# Fitting a nanobody to a helical patch on shikimate kinase

An exposed helical surface poses an awkward chemical problem: a binder has to cover its greasy side chains while satisfying the polar and charged groups right beside them. The target here, shikimate kinase from Clostridia, presented such a patch, with leucine, isoleucine and valine bordered by threonine, asparagine and lysine. All the structures and binding effects below, however plausible, were computed rather than measured.

Target sequence: MKNLILIGMPGCGKSTIGKLAAMKLGIPFVDVDEYIENKYDAKVSEIFEKKGEKFFRDLESTCIKELSEKTDLVISTGGGSVLREENMINLKANGVIMFIDRSPEDIISDVDIASRPLLAQGSERIYTLYNERINLYTKYCDHHITNNSSIDTVVNTLLLQYIVKK

Starting nanobody: QVQLQESGGGLVQPGGSLRLSCAASGRISSNNIMSWFRQAPGKEREFVAVAFGSGGNTFYADSVQGRFTVSRDDAKNTVYLQMNSLKPEDTAVYYCAIYQFSRERRLEEYWGQGTQVTVSS

Here is the predicted structure of the unmutated complex.
């Protein structure tokens, strides 16, 4: 079964939606940022701070390639994974890509900004990231899923595309 | 192994109503998805409606939204399609399908044999 891949902004709900989808599907859930942190025994924020963004993106691409070679996974990606076309090529080879689109306004109201290195500069950065990345999320996704309803409804909308309509 | 049996099809005049049923038997998981598809002569099979067992969500094709209602009776492992305001364009063989994961974590997909719905003067 092809992997179920979630892309979208930091704070769009990828991990929460992905975990619930994986539970309903009865397959494993993997968060790429957590996978990186476990493999390298460091928080994403620490890697960014000490080694910089390019170093983190190189780790991210390595981990994405490893995960993309597997099957039957729900994979939640970091918000910046779309910045490298190679990541999307690797994920798409054996996966279905879902863009989880949550408005910048909703992200701002809920997100713990301090826990996300690219959002640490406050709410204006979220709008900037959204504007920079929306075209990439749209370009690479197989399906565009708006996160503006209950978690169960969003997950079932995703499963409609992944299982029923395909 | 799952078996599906559709019923309730027939001939009806435009503007009329029909209620389709699909009973599922065998090993049915609690986390299943029950759906309706249809196929008109010379056309590809198309999605009509779906009812999720978990969360209670229902979704419809645009062409039937507001006219058709899908529902479930989980005690009977049965999905229903209430079809109101029927049009000649709704003429098709209607199929039910169930999607579930086995104990081996494989997606299982089962289809009924179909029931004919004909909307005609």
């Amino acid at each position: 079964m092809k992997n179920l891949i979630l892309i979208g902004m930091p704070g769009c709900g990828k991990s929460t939606i992905g975990k619930l989808a994986a539970m309903k599907l009865g397959i494993p859930f993997v968060d790429v940022d957590e996978y990186i942190e476990n493999k390298y025994d460091a928080k994403v924020s620490e890697i960014f701070e000490k080694k910089g963004e390019k170093f983190f993106r190189d780790l991210e691409s390595t981990c994405i390639k490893e995960l993309s070679e597997k099957t039957d996974l729900v994979i939640s990606t970091g918000g910046g994974s779309v910045l490298r076309e190679e990541n999307m090529i690797n994920l798409k080879a054996n996966g279905v890509i879902m863009f989880i689109d949550r408005s910048p306004e909703d992200i701002i109201s809920d997100v713990d900004i301090a826990s996300r290195p690219l959002l640490a500069q406050g709410s204006e950065r979220i709008y900037t990231l959204y504007n920079e990345r929306i075209n990439l999320y749209t370009k690479y996704c197989d399906h565009h899923i708006t996160n503006n309803s209950s978690i169960d409804t969003v997950v079932n909308t995703l499963l409609l595309q992944y299982i029923v309509k395909k | 192994q799952v078996q599906l049996q559709e019923s309730g099809g027939g001939l009806v005049q435009p503007g009329g109503s029909l209620r389709l049923s699909c009973a599922a038997s065998g090993r049915i998981s609690s986390n299943n998805i029950m759906s309706w598809f249809r196929q008109a002569p010379g056309k590809e099979r198309e999605f009509v409606a779906v009812a999720f067992g978990s969360g209670g969500n229902t979704f419809y094709a645009d062409s039937v939204q507001g006219r058709f209602t899908v529902s479930r009776d989980d005690a009977k492992n049965t999905v229903y399609l209430q079809m109101n305001s029927l049009k000649p364009e709704d003429t098709a063989v209607y199929y039910c399908a169930i999607y579930q994961f086995s104990r081996e974590r494989r997606l299982e997909e089962y289809w009924g044999q179909g029931t004919q719905v004909t909307v005609s003067s």

Residues are numbered sequentially along each chain, not by an antibody scheme. In the starting model, the nanobody's framework and its CDR2 and CDR3 loops lay against the target's C-terminal helix, with CDR3 also reaching target Leu25 and Gly26. A script chose the mutations and applied each set to the best sequence so far, called the working design.

## 1. Asn31→Asp + Gly53→Ser

Following Asn31→Asp + Gly53→Ser, the complex showed severely impaired predicted binding. Neither Asn31 in the binder's CDR1 nor Gly53 in CDR2 had made steady target contact, and the variant had no reliable bound model, so contacts could not explain the loss. Glycine may have allowed a loop shape that serine disfavors. The starting nanobody remained the working design.

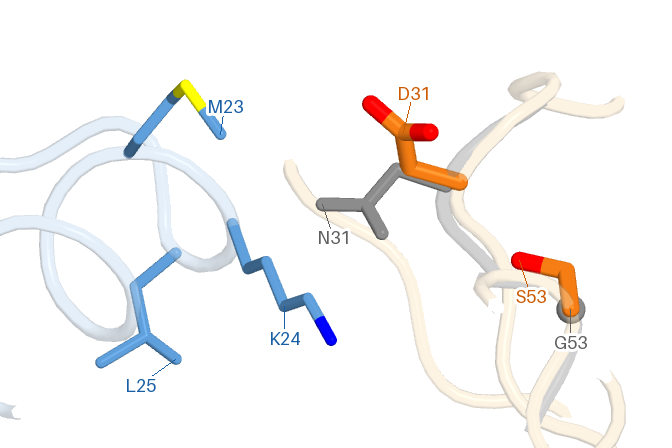
Asn31→Asp + Gly53→Ser laid onto the earlier pose, with old side chains gray, new ones orange and target Met23, Lys24 and Leu25 blue. Throughout, dashed lines are the polar contacts of just the one model drawn; the description keeps to bonds found in a majority of the models.

## 2. Ser54→Gly + Tyr99→Phe + Arg103→Pro

Variant Ser54→Gly + Tyr99→Phe + Arg103→Pro behaved in the model as a badly compromised binder. The binder's Ser54 had made a backbone hydrogen bond to target Asn156, its Tyr99 had rested against target Ile163 and Val164, and its Arg103 had no steady partner. No convincing complex emerged, and the design was dropped. A run of three glycines may have loosened CDR2, though the CDR3 mutations could also have contributed.

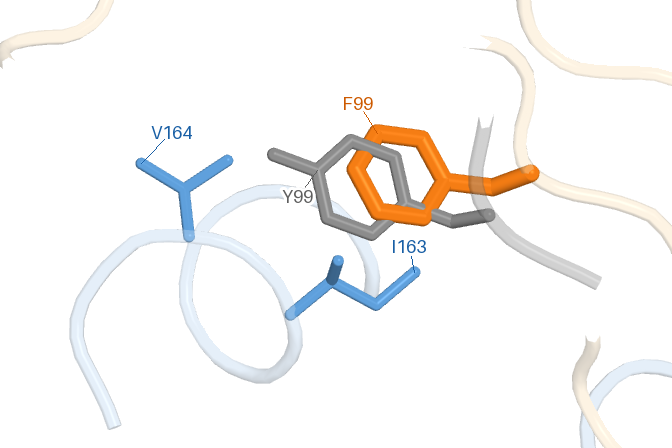
Tyr99→Phe beside target Ile163 and Val164.

## 3. Asn31→Lys + Tyr99→Gly

The predicted effect of Asn31→Lys + Tyr99→Gly was much weaker binding. The variant could not be placed reliably and was discarded. Glycine removed the ring that had covered target Ile163 and Val164, plausibly leaving a cavity, while the new lysine may have been repelled by nearby target Lys24.

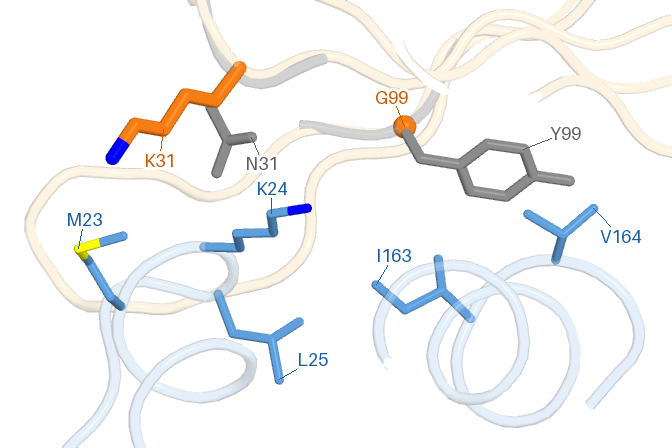
Tyr99→Gly + Asn31→Lys laid onto the earlier pose, near target Lys24, Ile163 and Val164.

## 4. Ser29→Tyr + Asn31→Asp + Ser54→Val

Ser29→Tyr + Asn31→Asp + Ser54→Val: predicted binding improved over the working design. Binder position 31, previously without a partner, now formed a salt bridge with target Lys24. The binder's Val54 kept the backbone hydrogen bond to target Asn156, which needed no serine hydroxyl, and its Tyr29, like the serine before it, made no steady contact. Binder Phe101 also gained contact with target Ile163.

The charge pair was an appealing explanation, although it was not tested alone. This became the working design, and it suggested that aspartate itself had not been the trouble in design 1.

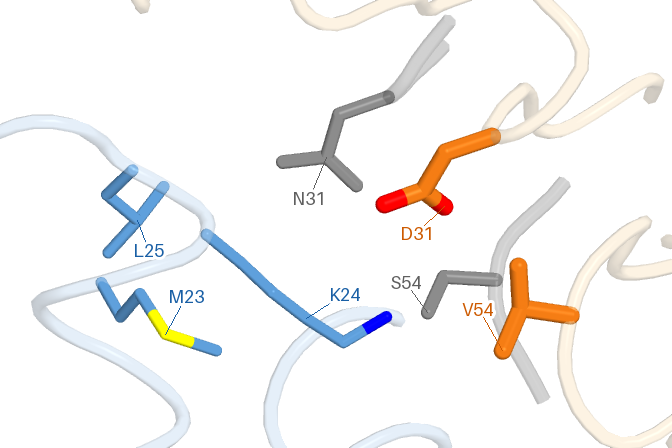
Ser54→Val + Asn31→Asp, with target Met23, Lys24 and Leu25.

## 5. Phe59→Met + Tyr99→Phe + Phe101→Trp

Given Phe59→Met + Tyr99→Phe + Phe101→Trp, the variant was expected to fall far short of the working design. Binder Phe59, in CDR2, had lain across target Asn156, Thr157 and Leu160, and binder Phe101, in CDR3, against target Lys24, Leu25 and Ile163. Flexible methionine may have been a poor substitute for a flat ring, or tryptophan too bulky, but there was no dependable structure to check. Nothing was kept.

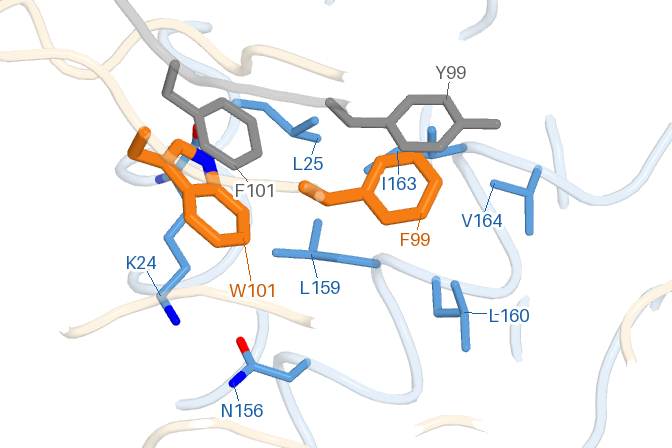
Phe101→Trp + Tyr99→Phe near target Lys24, Leu25, Ile163 and Val164.

## 6. Phe52→Ile + Phe59→Tyr + Leu107→Gly

Following Phe52→Ile + Phe59→Tyr + Leu107→Gly, computed binding was greatly impaired. All three binder residues had touched the target's C-terminal helix: Phe52 at target Asn156, Leu159 and Leu160, Phe59 alongside, and Leu107 at target Ile163. Shrinking two side chains and adding a hydroxyl to the third probably spoiled this hydrophobic cover. The binding mode was unresolved, and the working design stood.

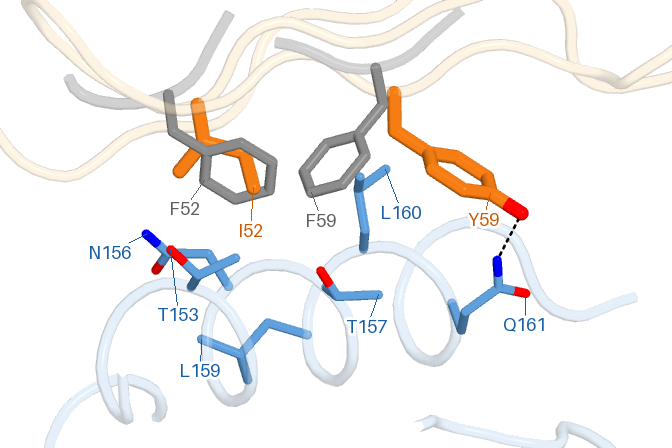
Phe59→Tyr + Phe52→Ile near target Asn156, Thr157, Leu159 and Leu160.

## 7. Tyr99→Phe + Arg103→Pro

Variant Tyr99→Phe + Arg103→Pro was modelled as an improved binder. The binder's Phe99 covered target Ile163 and Val164 just as tyrosine had, and its Pro103, like the arginine, had no steady partner. Binder Asn57 stopped packing against target Asn156 but kept its hydrogen bonds.

These contacts did not account for the gain. Phenylalanine may have spared the cost of burying a hydroxyl, or proline may have stiffened CDR3. Both mutations joined the working design. The same pair had appeared in design 2, so that loss probably reflected Ser54→Gly or the different background.

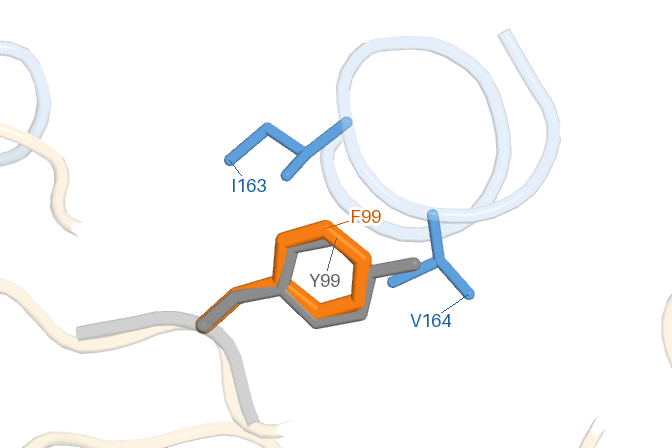
Tyr99→Phe with target Ile163 and Val164.

## 8. Asp31→Asn + Asn57→Ser + Phe101→Thr

The likely effect of Asp31→Asn + Asn57→Ser + Phe101→Thr, as computed, was far weaker binding. Neutral asparagine could not keep the salt bridge to target Lys24. Serine may have been too short for binder Asn57's hydrogen bonds to target Thr153 and Asn156, and threonine too small to replace a ring that now touched target Lys24, Leu159 and Ile163. The variant gave no trustworthy complex and was set aside.

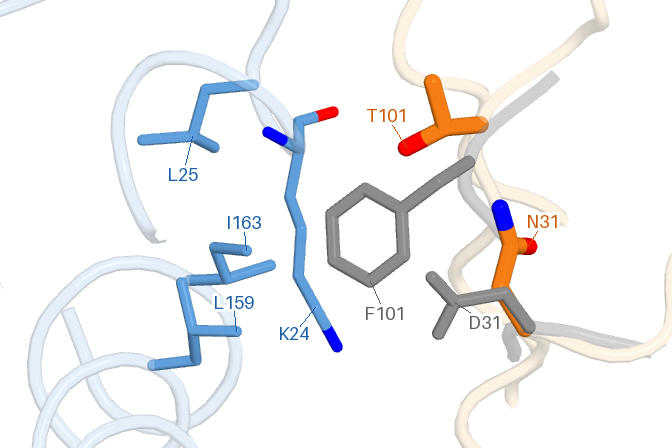
Phe101→Thr + Asp31→Asn laid onto the earlier pose, with target Lys24, Leu25, Leu159 and Ile163.

## 9. Asn57→Lys + Phe59→Tyr + Glu109→Ala

Asn57→Lys + Phe59→Tyr + Glu109→Ala: predicted binding deteriorated sharply versus the working design, which was retained. Alanine removed the charge that had paired binder Glu109 with target Lys166. Lysine, long and unable to accept hydrogen bonds, was probably a poor stand-in for the amide facing target Thr153 and Asn156. With the bound geometry uncertain, the role of the added tyrosine hydroxyl was unknown.

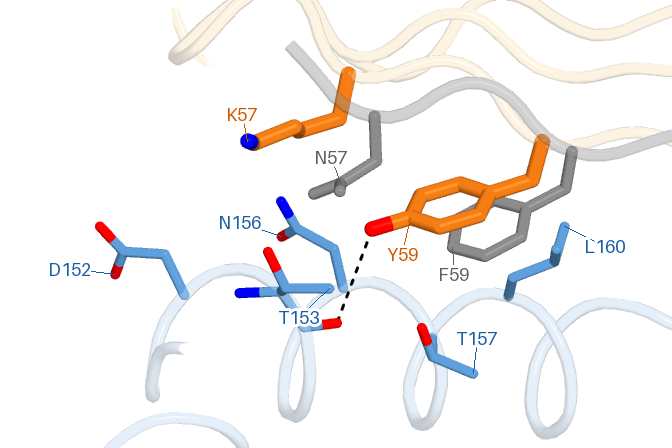
Phe59→Tyr + Asn57→Lys near target Thr153, Asn156, Thr157 and Leu160.

## 10. Asn57→Ala + Phe99→Tyr + Arg105→Tyr

Given Asn57→Ala + Phe99→Tyr + Arg105→Tyr, the variant was expected to bind much less well than the working design. Binder Ala57 lost the amide's hydrogen bonds and only grazed target Asn156, while the restored Tyr99 kept the same partners as phenylalanine. Binder Arg105 had hydrogen-bonded to the backbone of target Met23 and leaned on target Met23 and Gly26; tyrosine kept only the Gly26 contact.

The salt bridge to target Lys24 and binder Val54's backbone hydrogen bond also vanished. New packing against target Leu160 and Met1 apparently could not repay these polar losses, and the design was dropped.

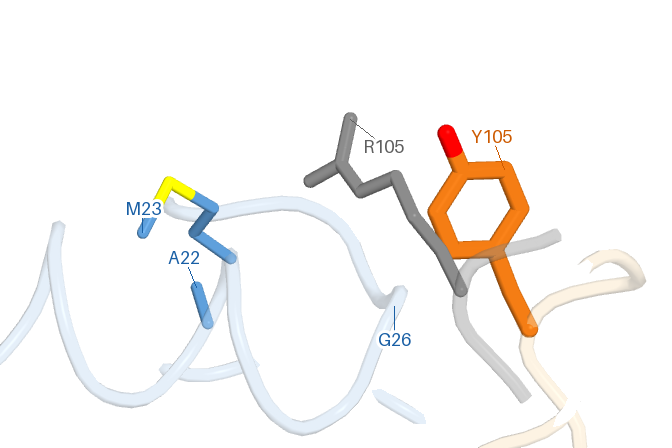
Arg105→Tyr beside target Ala22, Met23 and Gly26.

## 11. Ser35→Gly + Gly55→Ala

Following Ser35→Gly + Gly55→Ala, the modelled complex showed heavily impaired binding. Binder Ser35 had only brushed target Val164, and glycine made no steady contact. Binder Gly55 had skimmed target Asp152 and Asn156, and alanine skimmed just the latter.

The larger changes were elsewhere in CDR2: Phe52 left target Leu159, Val54 lost its hydrogen bond to target Asn156, and Asn57 stopped packing against target Thr153. Either mutation may have shifted the loop, and neither was kept.

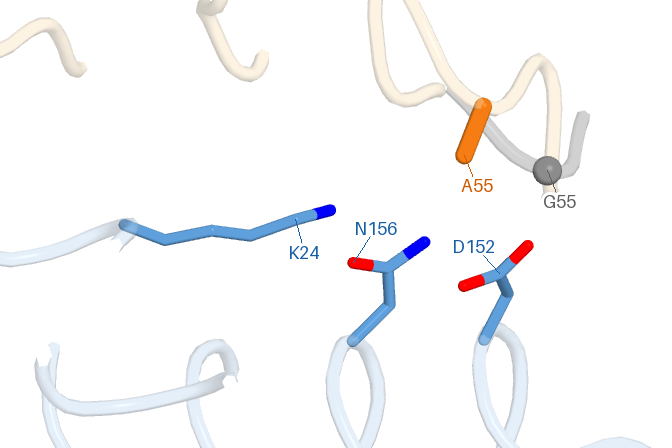
Gly55→Ala with target Lys24, Asp152 and Asn156.

## 12. Phe59→Leu + Arg105→Leu

Variant Phe59→Leu + Arg105→Leu was predicted to be a far poorer binder. Leucine at binder position 59 stayed hydrophobic but perhaps could not span target Asn156, Thr157 and Leu160. At binder position 105, its side chain had no hydrogen-bond donor to offer the backbone of target Met23. No clear bound arrangement was found, and the working design was unchanged.

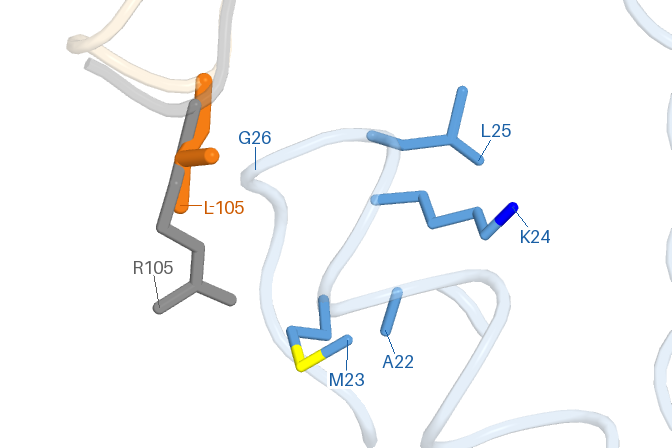
Arg105→Leu laid onto the earlier pose, beside target Ala22 through Gly26.

## 13. Phe59→Met + Arg105→Lys + Leu107→Lys

The expected effect of Phe59→Met + Arg105→Lys + Leu107→Lys was a large weakening of binding. Besides losing the CDR2 ring, the variant put a positive charge where leucine had covered target Ile163, close to target Lys166. Lysine at binder position 105 kept arginine's charge but lacked its reach and forked hydrogen-bonding tip. Without a credible complex these remained possible causes only, and none of the mutations went forward.

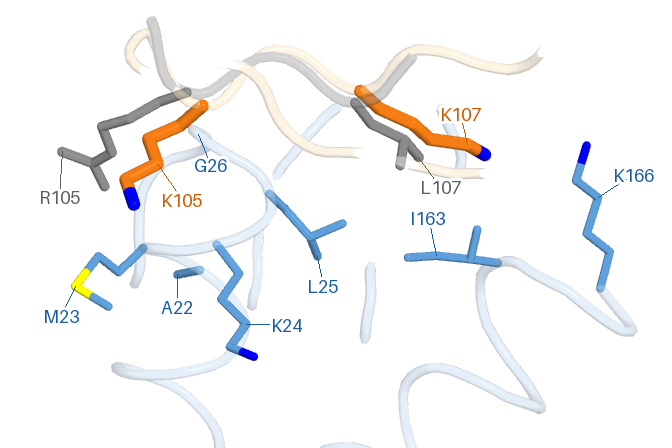
Arg105→Lys + Leu107→Lys laid onto the earlier pose, near target Met23, Gly26, Ile163 and Lys166.

## 14. Ser35→Val + Phe52→Tyr

Ser35→Val + Phe52→Tyr: computed binding fell steeply versus the working design. Valine may have crowded the spot where serine had lightly met target Val164. Tyrosine added a hydroxyl to a ring that had sat against target Leu159 and Leu160, whose side chains cannot hydrogen-bond. The variant's placement was too uncertain to distinguish these ideas, and it was discarded.

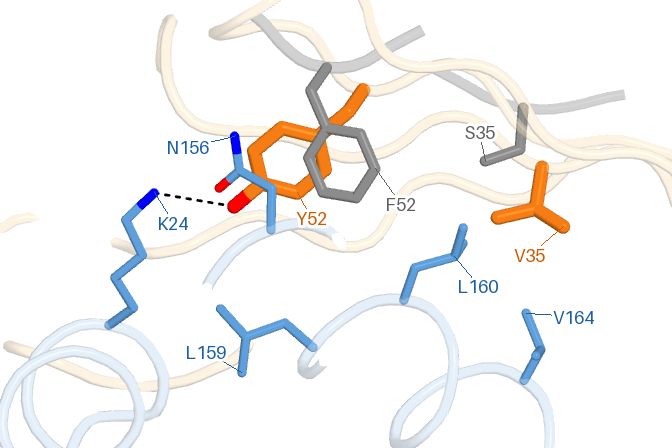
Phe52→Tyr + Ser35→Val near target Asn156, Leu159, Leu160 and Val164.

## 15. Asp31→Trp + Phe59→Asp + Phe101→Met

Given Asp31→Trp + Phe59→Asp + Phe101→Met, the variant was expected to trail the working design by a wide margin. Binder Trp31 traded the salt bridge with target Lys24 for packing against target Ile163. Binder Asp59 gave up the ring's contacts, instead hydrogen-bonding to target Gln161 and pairing with target Lys165. Binder Met101 touched target Leu25 in place of Lys24, Leu159 and Ile163.

Elsewhere, the binder's Ile33 and Val50 gained contacts, but its Phe47 and Phe52 lost target Leu160 and Leu159 respectively, and its Asn57 lost the hydrogen bond to target Thr153. The new interactions seemed a poor exchange for the aromatic packing, and the design was not kept.

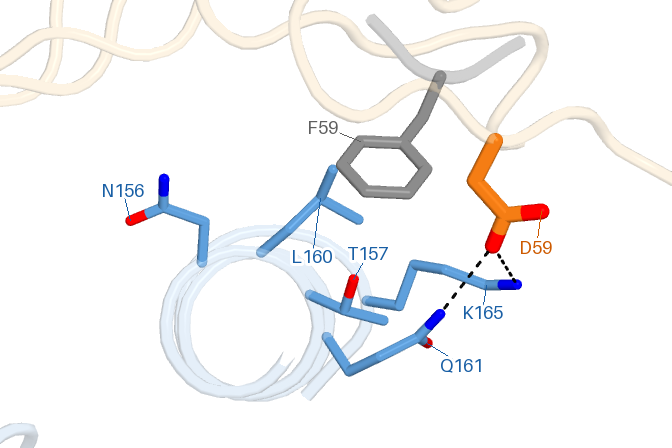
Phe59→Asp with target Asn156, Thr157, Leu160, Gln161 and Lys165.

## 16. Phe101→Glu + Glu109→Tyr

Following Phe101→Glu + Glu109→Tyr, predicted binding was drastically impaired. Glutamate at binder position 101 could in principle pair with target Lys24, but it would also bring a charge up against target Leu159 and Ile163. Tyrosine, meanwhile, could not keep the salt bridge to target Lys166. The model settled on no reliable complex, and the working design stayed.

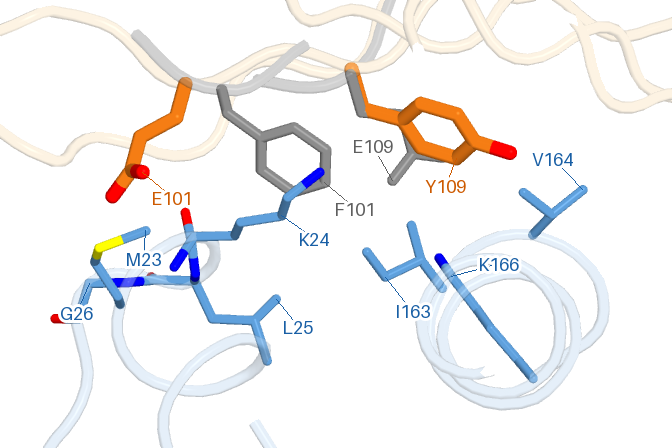
Phe101→Glu + Glu109→Tyr laid onto the earlier pose, near target Lys24, Ile163 and Lys166.

## 17. Asp31→Glu + Phe52→Leu + Phe59→Asn

Variant Asp31→Glu + Phe52→Leu + Phe59→Asn behaved computationally as a much weaker binder. Glutamate preserved the charge facing target Lys24, though on a longer arm. Losing both CDR2 rings around target Asn156 and Leu160 seemed the likelier cause, but no dependable structure could confirm it. This design was also dropped.

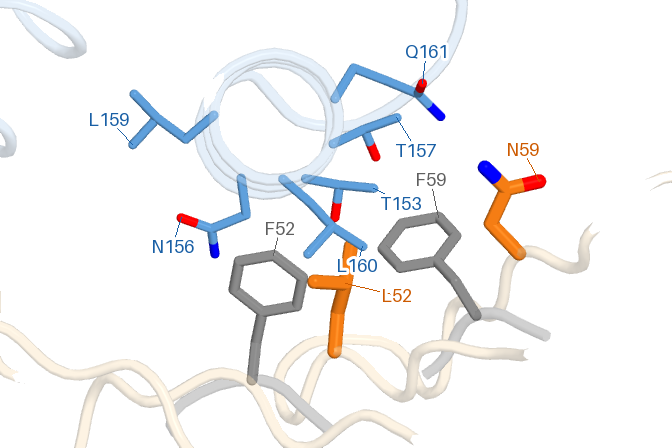
Phe52→Leu + Phe59→Asn near target Asn156, Thr157, Leu159 and Leu160.

## What this target wants from a binder

The best overall was design 7, carrying Ser29→Tyr + Asn31→Asp + Ser54→Val + Tyr99→Phe + Arg103→Pro. It was predicted to bind far better than the starting nanobody, with a confidently modelled interface.

Final nanobody: QVQLQESGGGLVQPGGSLRLSCAASGRIYSDNIMSWFRQAPGKEREFVAVAFGVGGNTFYADSVQGRFTVSRDDAKNTVYLQMNSLKPEDTAVYYCAIFQFSPERRLEEYWGQGTQVTVSS

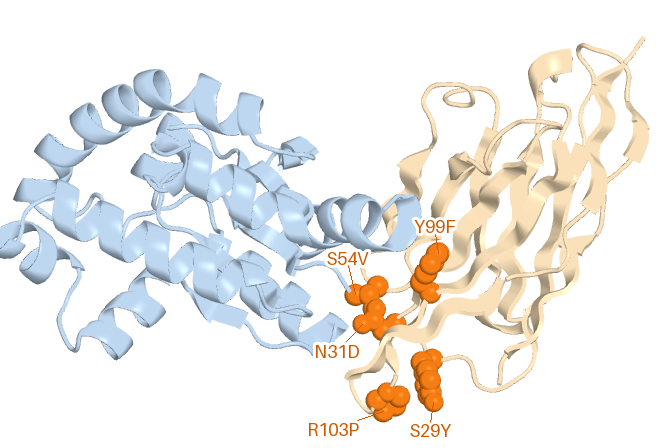
The whole final complex, with the target pale blue, the binder pale orange and side chains that differ from the start as orange spheres.

The predictions favor a hydrophobic, largely aromatic cover over target Leu159, Leu160, Ile163 and Val164. The binder supplied it through framework Phe37 and Phe47, CDR2 Phe52 and Phe59, and CDR3 Phe99 and Phe101, helped by Ile33 and Leu107. Binder position 99 made the same contacts with tyrosine or phenylalanine, but every design that replaced Phe52, Phe59, Phe101 or Leu107 fared far worse, even with similar side chains.

Around that core, the predictions favor matched polar partners: binder Asp31 and Glu109 opposite target Lys24 and Lys166, the amide of binder Asn57 at target Thr153 and Asn156, and binder Arg105 at the backbone of target Met23. They also favor a CDR2 shape that keeps binder Val54's backbone hydrogen bond to target Asn156.

They argue against putting charges in the hydrophobic cover, shrinking its rings, or disturbing the binder's small Ser35, Gly53 and Gly55, however little these touch the target. Because mutations always came in groups, these preferences rest on patterns across designs, and the share of any single residue remains an inference.